Minibinder edits against a CRP-like cAMP-binding protein

The target was a CRP-like cAMP-binding protein from Saccharopolyspora.

Target sequence: MALPLPDGGYRTFRDHLSADEWHDLLRVGARVDFEPGGALLEEGDDGDHVLVLLSGACQIVGARLDQGRALLAVRWAGDVIGEQADLDQQPRSASAYALSKCSARLLRGTEFAAFIRRRRLDRQLTRYVSAKLRSNSSMVAELAGLSVKSKVAWLLCRLAAADEVDRFVQLSQRELADLLGMSRTSVAASLSDFRALGLLRTESHGVQVLKIDALRAEINPPEHM

Starting binder sequence: MDEEFKPFNSPDNPIKYTEKQLEVLKKVYDALDKSDELSDEEALELLKSLLKEMRKNGIPVPA

Co-folded model of the target and the binder:
């Protein structure tokens, strides 16, 4: 599998829908909010509801045998989570935890299924879930070989793109470091460089992206930089 | 939330699959590659069966 481009390859559920279909989905269910660290889904629970992410990001974690948990994926605004347990009628096989403040639509599984049937979105759902099953190895490959600075740029672009209105990444430097498997000092140095270039502004509770296209270019800069 | 913030599949903590699980994953990916040739209803039913097969073999199904 070839590495996806830094700004694409993985498509959210929203990306499989027309604007009208997406807007109709936003009218189903109820709005719920999650604070960073809050559980959106719990492994082992009955899979009777689905969350449509509107803003923020969450990490998907599953059992890694007897010693801990494995990070399976990150999901962003436009993604749907919890639909797989509805499809196979089994308990949740993974947990989802907010990485930033999240907003979502909470739908009963039957409401989500009815929406898919009403709008005839079976193929779109199948393609979306299929891409999810492949995405763990794609995400690892996408980050492989990137410099520390490029990884920071990549993550900021993905998270900022999920919030089209504000381009604000509501994560601390420590949280960014934890997501990337890097030291906080390395993240701070990368942010300082990007700030000096005018690409972003650091704030007490996050990072304001100022020039997202220029930041995206930092994902694959000339190697000597 | 001690372990929930570990980085994505970092080189120091990769997901480890048994040989049987890798065989299952290969079959799953091969089937998904061919799913565009199926009708919408057939593709969805295939997907449901593949999810069940992954669970039967202890392969985490990402949400």
């Amino acid at each position: 599998m070839a590495l996806p481009l830094p700004d694409g390859g993985y498509r959210t559920f929203r990306d499989h829908l027309s604007a009208d279909e997406w807007h109709d989905l936003l009218r189903v269910g109820a709005r719920v909010d999650f604070e960073p660290g809050g559980a959106l889904l719990e492994e082992g629970d009955d899979g009777d509801h689905v969350l449509v992410l509107l803003s923020g990001a969450c990490q998907i974690v599953g059992a890694r045998l007897d010693q801990g948990r494995a990070l399976l994926a990150v999901r962003w605004a436009g993604d749907v989570i919890g639909e797989q347990a509805d499809l196979d009628q089994q308990p949740r096989s993974a947990s989802a935890y907010a990485l930033s403040k999240c907003s979502a639509r909470l739908l009963r599984g039957t409401e989500f299924a009815a929406f898919i049937r009403r709008r005839r979105l079976d193929r779109q759902l199948t393609r979306y879930v299929s891409a999810k099953l492949r995405s763990n190895s794609s995400m690892v490959a996408e980050l492989a070989g990137l410099s520390v600075k490029s990884k920071v740029a990549w993550l900021l672009c993905r998270l900022a793109a999920a919030d089209e209105v504000d381009r604000f990444v509501q994560l601390s430097q420590r949280e960014l470091a934890d997501l990337l498997g890097m030291s906080r000092t390395s993240v701070a140095a990368s942010l300082s460089d990007f700030r000096a270039l005018g690409l972003l502004r650091t704030e007490s509770h996050g990072v304001q992206v100022l020039k997202i296209d220029a930041l995206r270019a930092e994902i694959n800069p000339p190697e000597h930089m | 939330m001690d372990e929930e913030f570990k980085p994505f599949n970092s080189p120091d903590n990769p997901i480890k699959y048994t040989e049987k699980q890798l065989e299952v994953l290969k079959k799953v990916y091969d089937a998904l590659d061919k799913s565009d040739e199926l009708s919408d209803e057939e593709a969805l039913e295939l997907l449901k069966s593949l999810l069940k097969e992954m669970r039967k073999n202890g392969i985490p199904v990402p949400a």

All structures and binding outcomes described here were predicted by computation, and none was measured in an experiment.

1. I15->V/L38->G gave a poorer predicted binder than the starting design, which remained the parent sequence. Both binder positions lay in loops, with I15 resting against target A70 and the L38 backbone hydrogen-bonded to target R123. The mutant could not be placed reliably on the target, so its contacts offered no explanation.

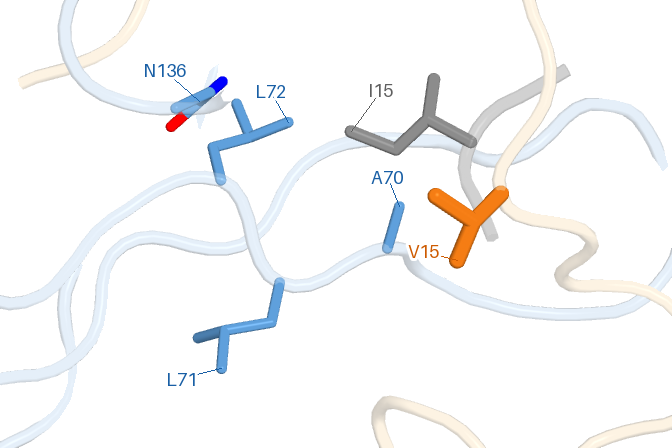
I15->V laid onto the earlier pose, with the old side chain gray, the new one orange and target A70, L71, L72 and N136 blue. The close-ups each come from a single predicted structure, whose polar contacts are dashed; the description keeps to bonds found in a majority of the models.

2. I15->F/R55->H produced a better predicted binder and became the parent sequence. The phenylalanine kept target A70 and, in a shifted pose, also reached L72, M139 and V140. In binder helix 2, histidine gave up the arginine's salt bridge to target D88 and hydrogen bond to the P91 backbone, but hydrogen-bonded to Q90. Wider coverage of a hydrophobic patch plausibly helped, though the edits were not tested separately.

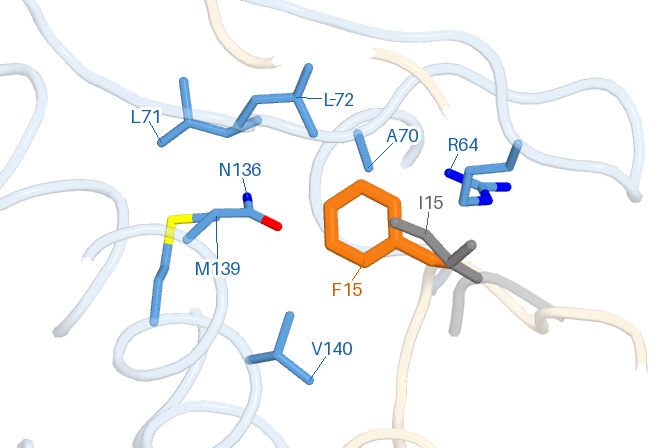
I15->F among target R64, A70, L72, M139 and V140.

3. With P14->R/L47->F, the mutant was a far poorer predicted binder. The loop proline had contacted target L143 and L180 and made a backbone hydrogen bond to R64, whereas arginine met only G181. In helix 2, binder F47 kept target T126 but exchanged V129 for S130. Binder F15 also lost target M139 and V140, so reduced hydrophobic contact was a likely cause.

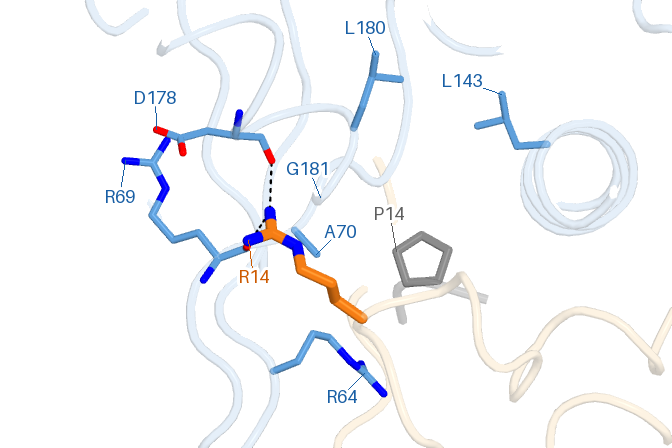
P14->R near target R64, L143, L180 and G181.

4. S10->L/L38->W made a poorer predicted binder. Binder loop position 10 stayed peripheral, brushing target L180 and G181 instead of A144. The tryptophan retained the backbone hydrogen bond to target R123 and added contact with T126. However, the binder moved, separating its F15 from target M139 and its P62 from target L133, which may have outweighed the gains.

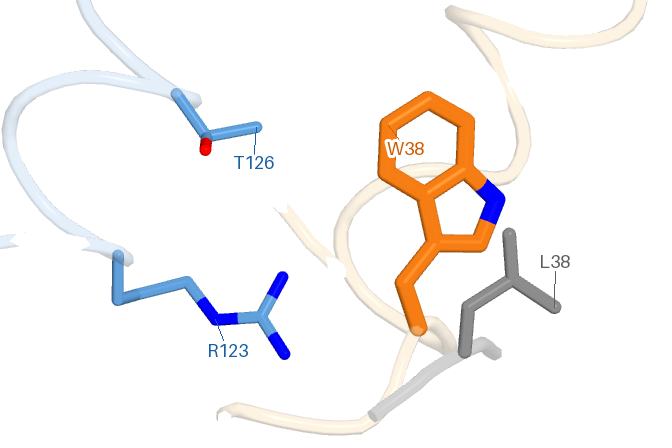
L38->W beside target R123 and T126.

5. The F8->M/S10->G mutant was a poorer predicted binder than the parent sequence. The binder's F8 ring had lain against target S137 and V140, while methionine only grazed V140. Glycine lost the serine's faint contact with target A144, and binder F15 again left target M139. A more flexible loop with less surface against the target could account for this.

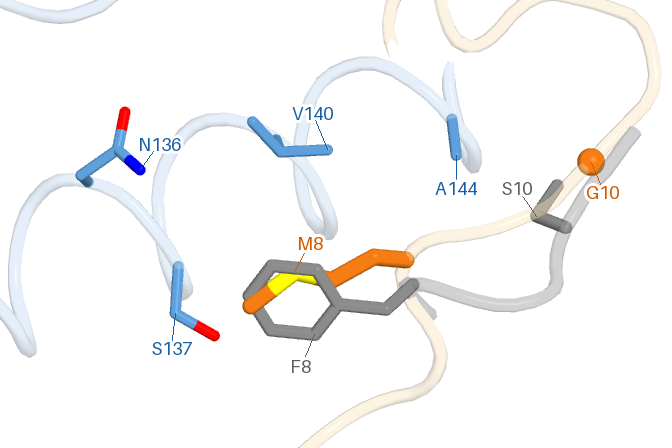
F8->M/S10->G with target N136, S137, V140 and A144.

6. D36->E/K52->R yielded a better predicted binder, and both edits were carried forward. In the parent sequence, D36 of helix 1 only just reached target R123 and R127; glutamate, one methylene longer, formed a salt bridge with R127. In helix 2, arginine lay against target D88 as lysine had. Binder L32 lost contacts with target L133 and R134. The salt bridge was the clearest gain, but the arginine may have contributed too.

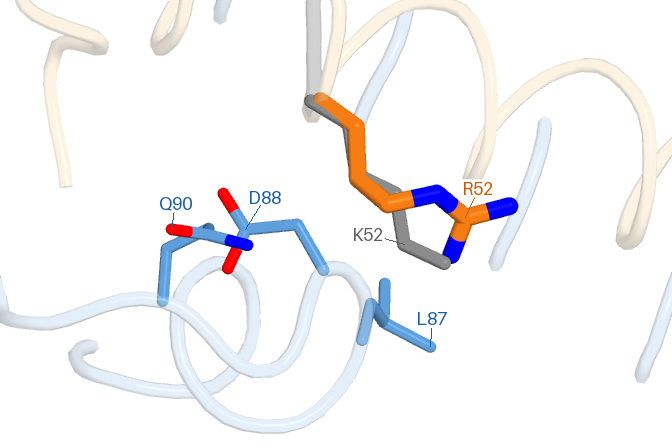
K52->R alongside target L87, D88 and Q90.

7. H55->R/A63->K resulted in a poorer predicted binder. Arginine traded the hydrogen bond to target Q90 for its original links to D88 and the P91 backbone. The binder's terminal lysine kept target I60 and K132, adding A94 and a backbone hydrogen bond to R75. These gains did not explain the outcome. The cost may have come elsewhere, as binder F8 and F15 both left target V140 and binder V61 lost its hydrogen bond to target S93.

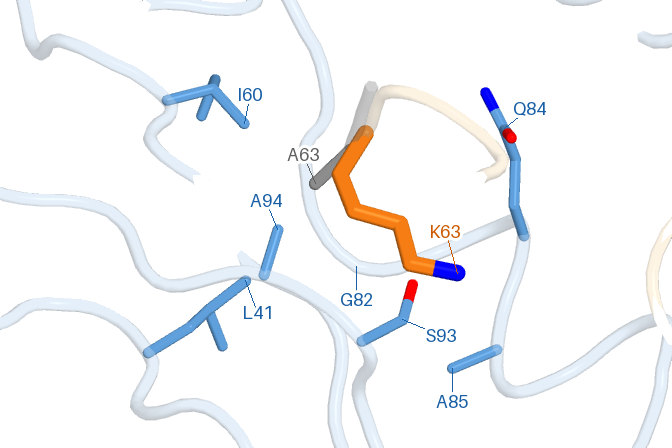
A63->K near target I60, Q84, S93 and A94.

8. Y17->V/L51->M also gave a poorer predicted binder. Binder loop position 17 was marginal with either side chain. In helix 2, methionine kept the leucine's contacts with target Q84, L87 and D88 but swapped V129 for L133. The pose changed and binder F15 came away from target L72 and V140, perhaps costing more than binder L32 recovered at target L133 and R134.

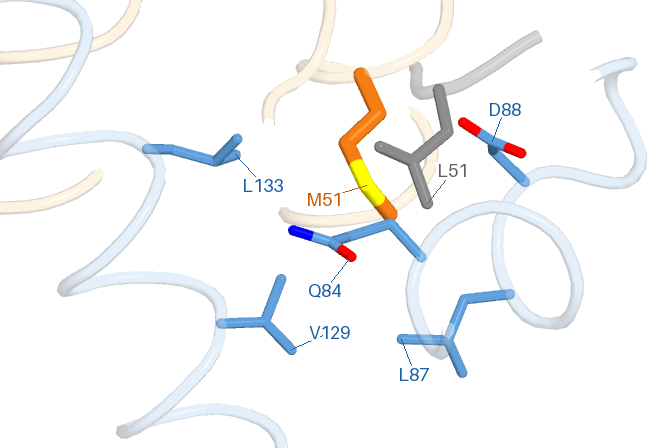
L51->M with target Q84, L87, D88, V129 and L133.

9. The mutant carrying P14->Q/V61->G was a better predicted binder and took over as the parent sequence. Binder position 14 exchanged glancing contacts with target R64 and L180 for equally light ones with A144 and K151. Glycine lost the valine's contact with target Q84 but kept the backbone hydrogen bond to S93. As the binder resettled, its P62 gained target Q84 and K132, although its F8 lost target S137 and V140 and its F15 lost target L72. A more flexible tail may have seated better, but neither edit could be credited alone.

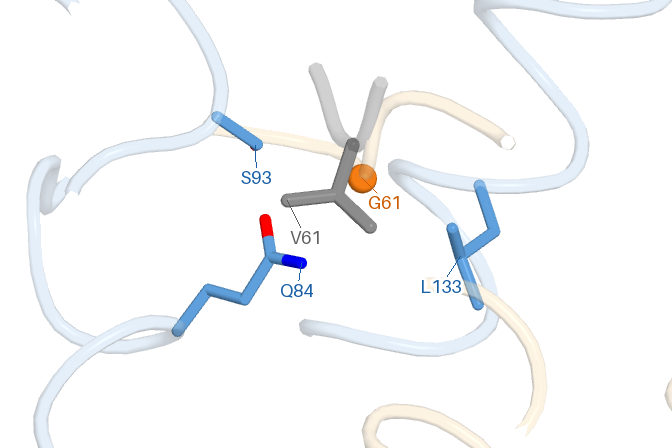
V61->G beside target Q84, S93 and L133.

10. D12->W/D40->E led to a much poorer predicted binder. Binder loop residue D12 had no lasting partner, while tryptophan spread over target L71, M139, L143, W154, L179 and L180. In helix 2, glutamate still touched target R123 but lost the aspartate's salt bridge. That loss was a plausible cause, and the extensive new hydrophobic contact did not rescue the pair.

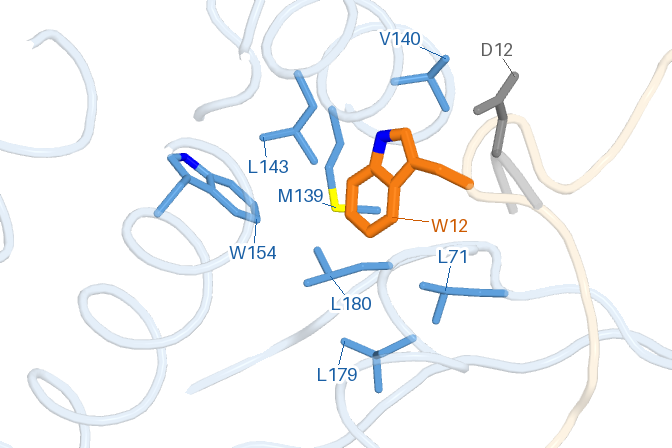
D12->W with target L71, M139, L143, W154, L179 and L180, the old binder laid onto the new pose.

11. With P7->I/L32->S, the design became a far poorer predicted binder. The loop proline had rested on target R69 and D178, whereas isoleucine lay at A141 in an altered pose. In helix 1, serine replaced the leucine's contact with target S130 with a hydrogen bond to R134. Binder D33 lost its salt bridge to that arginine and binder Y29 its hydrogen bond to the target L133 backbone, suggesting that helix 1 was less well seated.

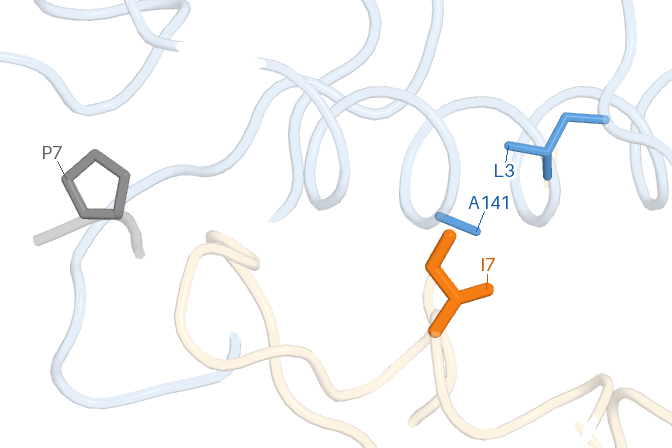
P7->I with target L3 and A141, the old binder laid onto the new pose.

12. P7->K/E36->D was a poorer predicted binder as well. Like isoleucine, lysine left target R69 and D178 for A141, and the pose moved. The aspartate formed salt bridges with both target R123 and R127, so lost charge pairing was not the explanation. Removing the proline's constraint on the loop may have mattered, as may the loss of binder Y29's backbone hydrogen bond to target R134.

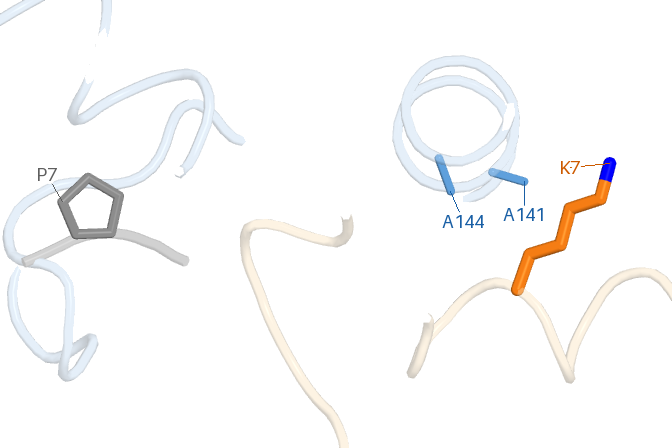
P7->K with target A141 and A144, the old binder laid onto the new pose.

13. D40->E/A43->G, both in helix 2, made a much poorer predicted binder. Glutamate again failed to keep the salt bridge to target R123, and binder Y29 lost its backbone hydrogen bond to target R134. Binder position 43 only skimmed the target before and after, though glycine could have destabilized the helix. This second large drop with E40 suggested that side-chain length mattered as well as charge.

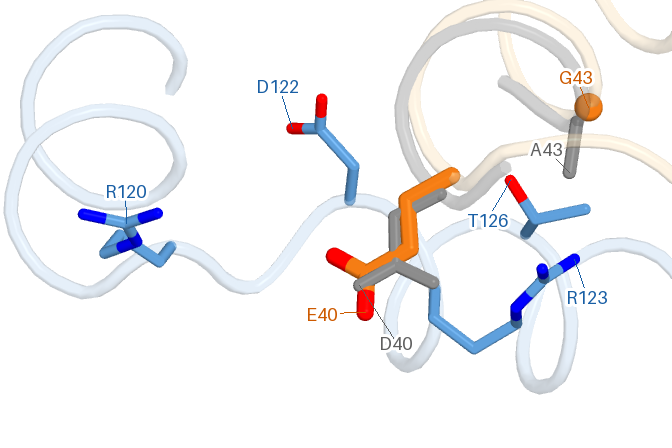
D40->E/A43->G facing target R120, D122, R123 and T126.

14. The F8->E/L47->H mutant came out a far poorer predicted binder. Binder F8 had contacted target A70, but glutamate found no stable partner. Histidine stayed against target T126 and V129 and added a hydrogen bond to the T126 backbone, while the shifted binder lost contacts from its D40 and L44 to target R123 and D122. Polar side chains probably suited the nonpolar surfaces of target A70 and V129 less well.

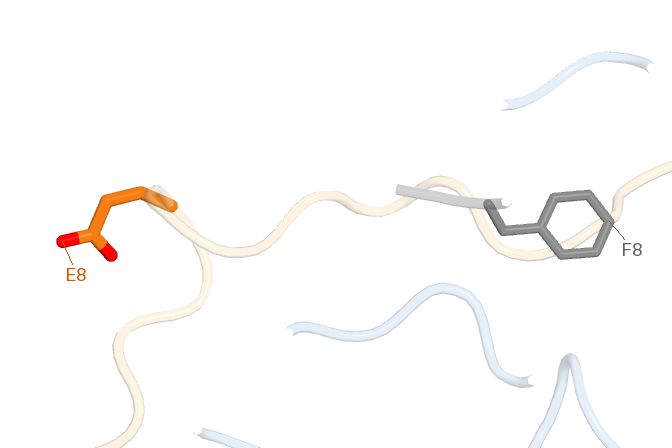
F8->E with the old binder laid onto the new pose and no target residue close enough to draw.

15. E36->Q/A43->Y gave a much poorer predicted binder. Neutral glutamine lost the salt bridge to target R127 and made no consistent contact. Tyrosine, replacing an alanine at the edge of contact, leaned on target T126 and hydrogen-bonded to S130. The pose changed, parting binder L32 from target S130 and binder S35 from target R123. Either the missing charge or the added bulk could have been responsible.

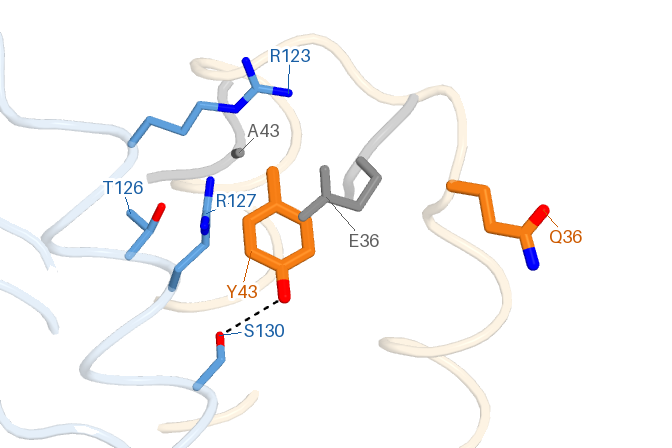
E36->Q/A43->Y opposite target R123, T126, R127 and S130.

16. D33->S/K48->V was a far poorer predicted binder than the parent sequence. In helix 1, serine kept only a faint contact with target R134, where aspartate had formed a salt bridge. In helix 2, valine met target L87 as lysine had. The binder shifted and its Y29 lost hydrogen bonds to target L133 and R134, although its L32 gained contacts with both. The weakened polar network seemed the likelier cause.

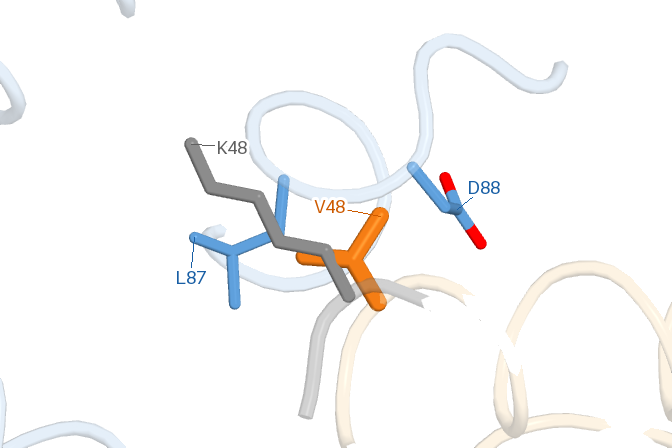
K48->V next to target L87 and D88.

The best design was mutant 9, which carried P14->Q/I15->F/D36->E/K52->R/R55->H/V61->G. It was a far better predicted binder than the starting design, and its interface was modelled with confidence.

Final binder sequence: MDEEFKPFNSPDNQFKYTEKQLEVLKKVYDALDKSEELSDEEALELLKSLLREMHKNGIPGPA

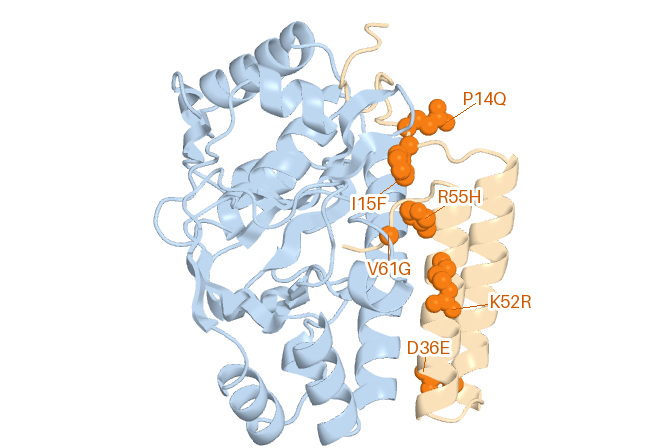
The whole final complex, with the target pale blue, the binder pale orange and side chains that differ from the start as orange spheres.

Because the edits came in pairs, preferences at single positions remained inferences. The predictions favored acidic binder residues facing the target's arginines: D33 at R134, E36 at R127, and D40, rather than glutamate, at R123. Beside them, binder Y29, L32, L44, L47, L51 and M54 provided a largely hydrophobic face for the target helix running from D122 to S137. Binder K48, R52 and H55 covered target L87, D88 and Q90.

In the binder's loops, the predictions favored proline at 7, aromatic rings at 8 and 15 near target A70, glutamine at 14, and a compact G61, P62, A63 tail making backbone hydrogen bonds. They disfavored mutants that neutralized the interface acids, put polar side chains at binder positions 8, 32 or 47, or gained bulky contacts at 12, 38 or 43 while giving up existing ones.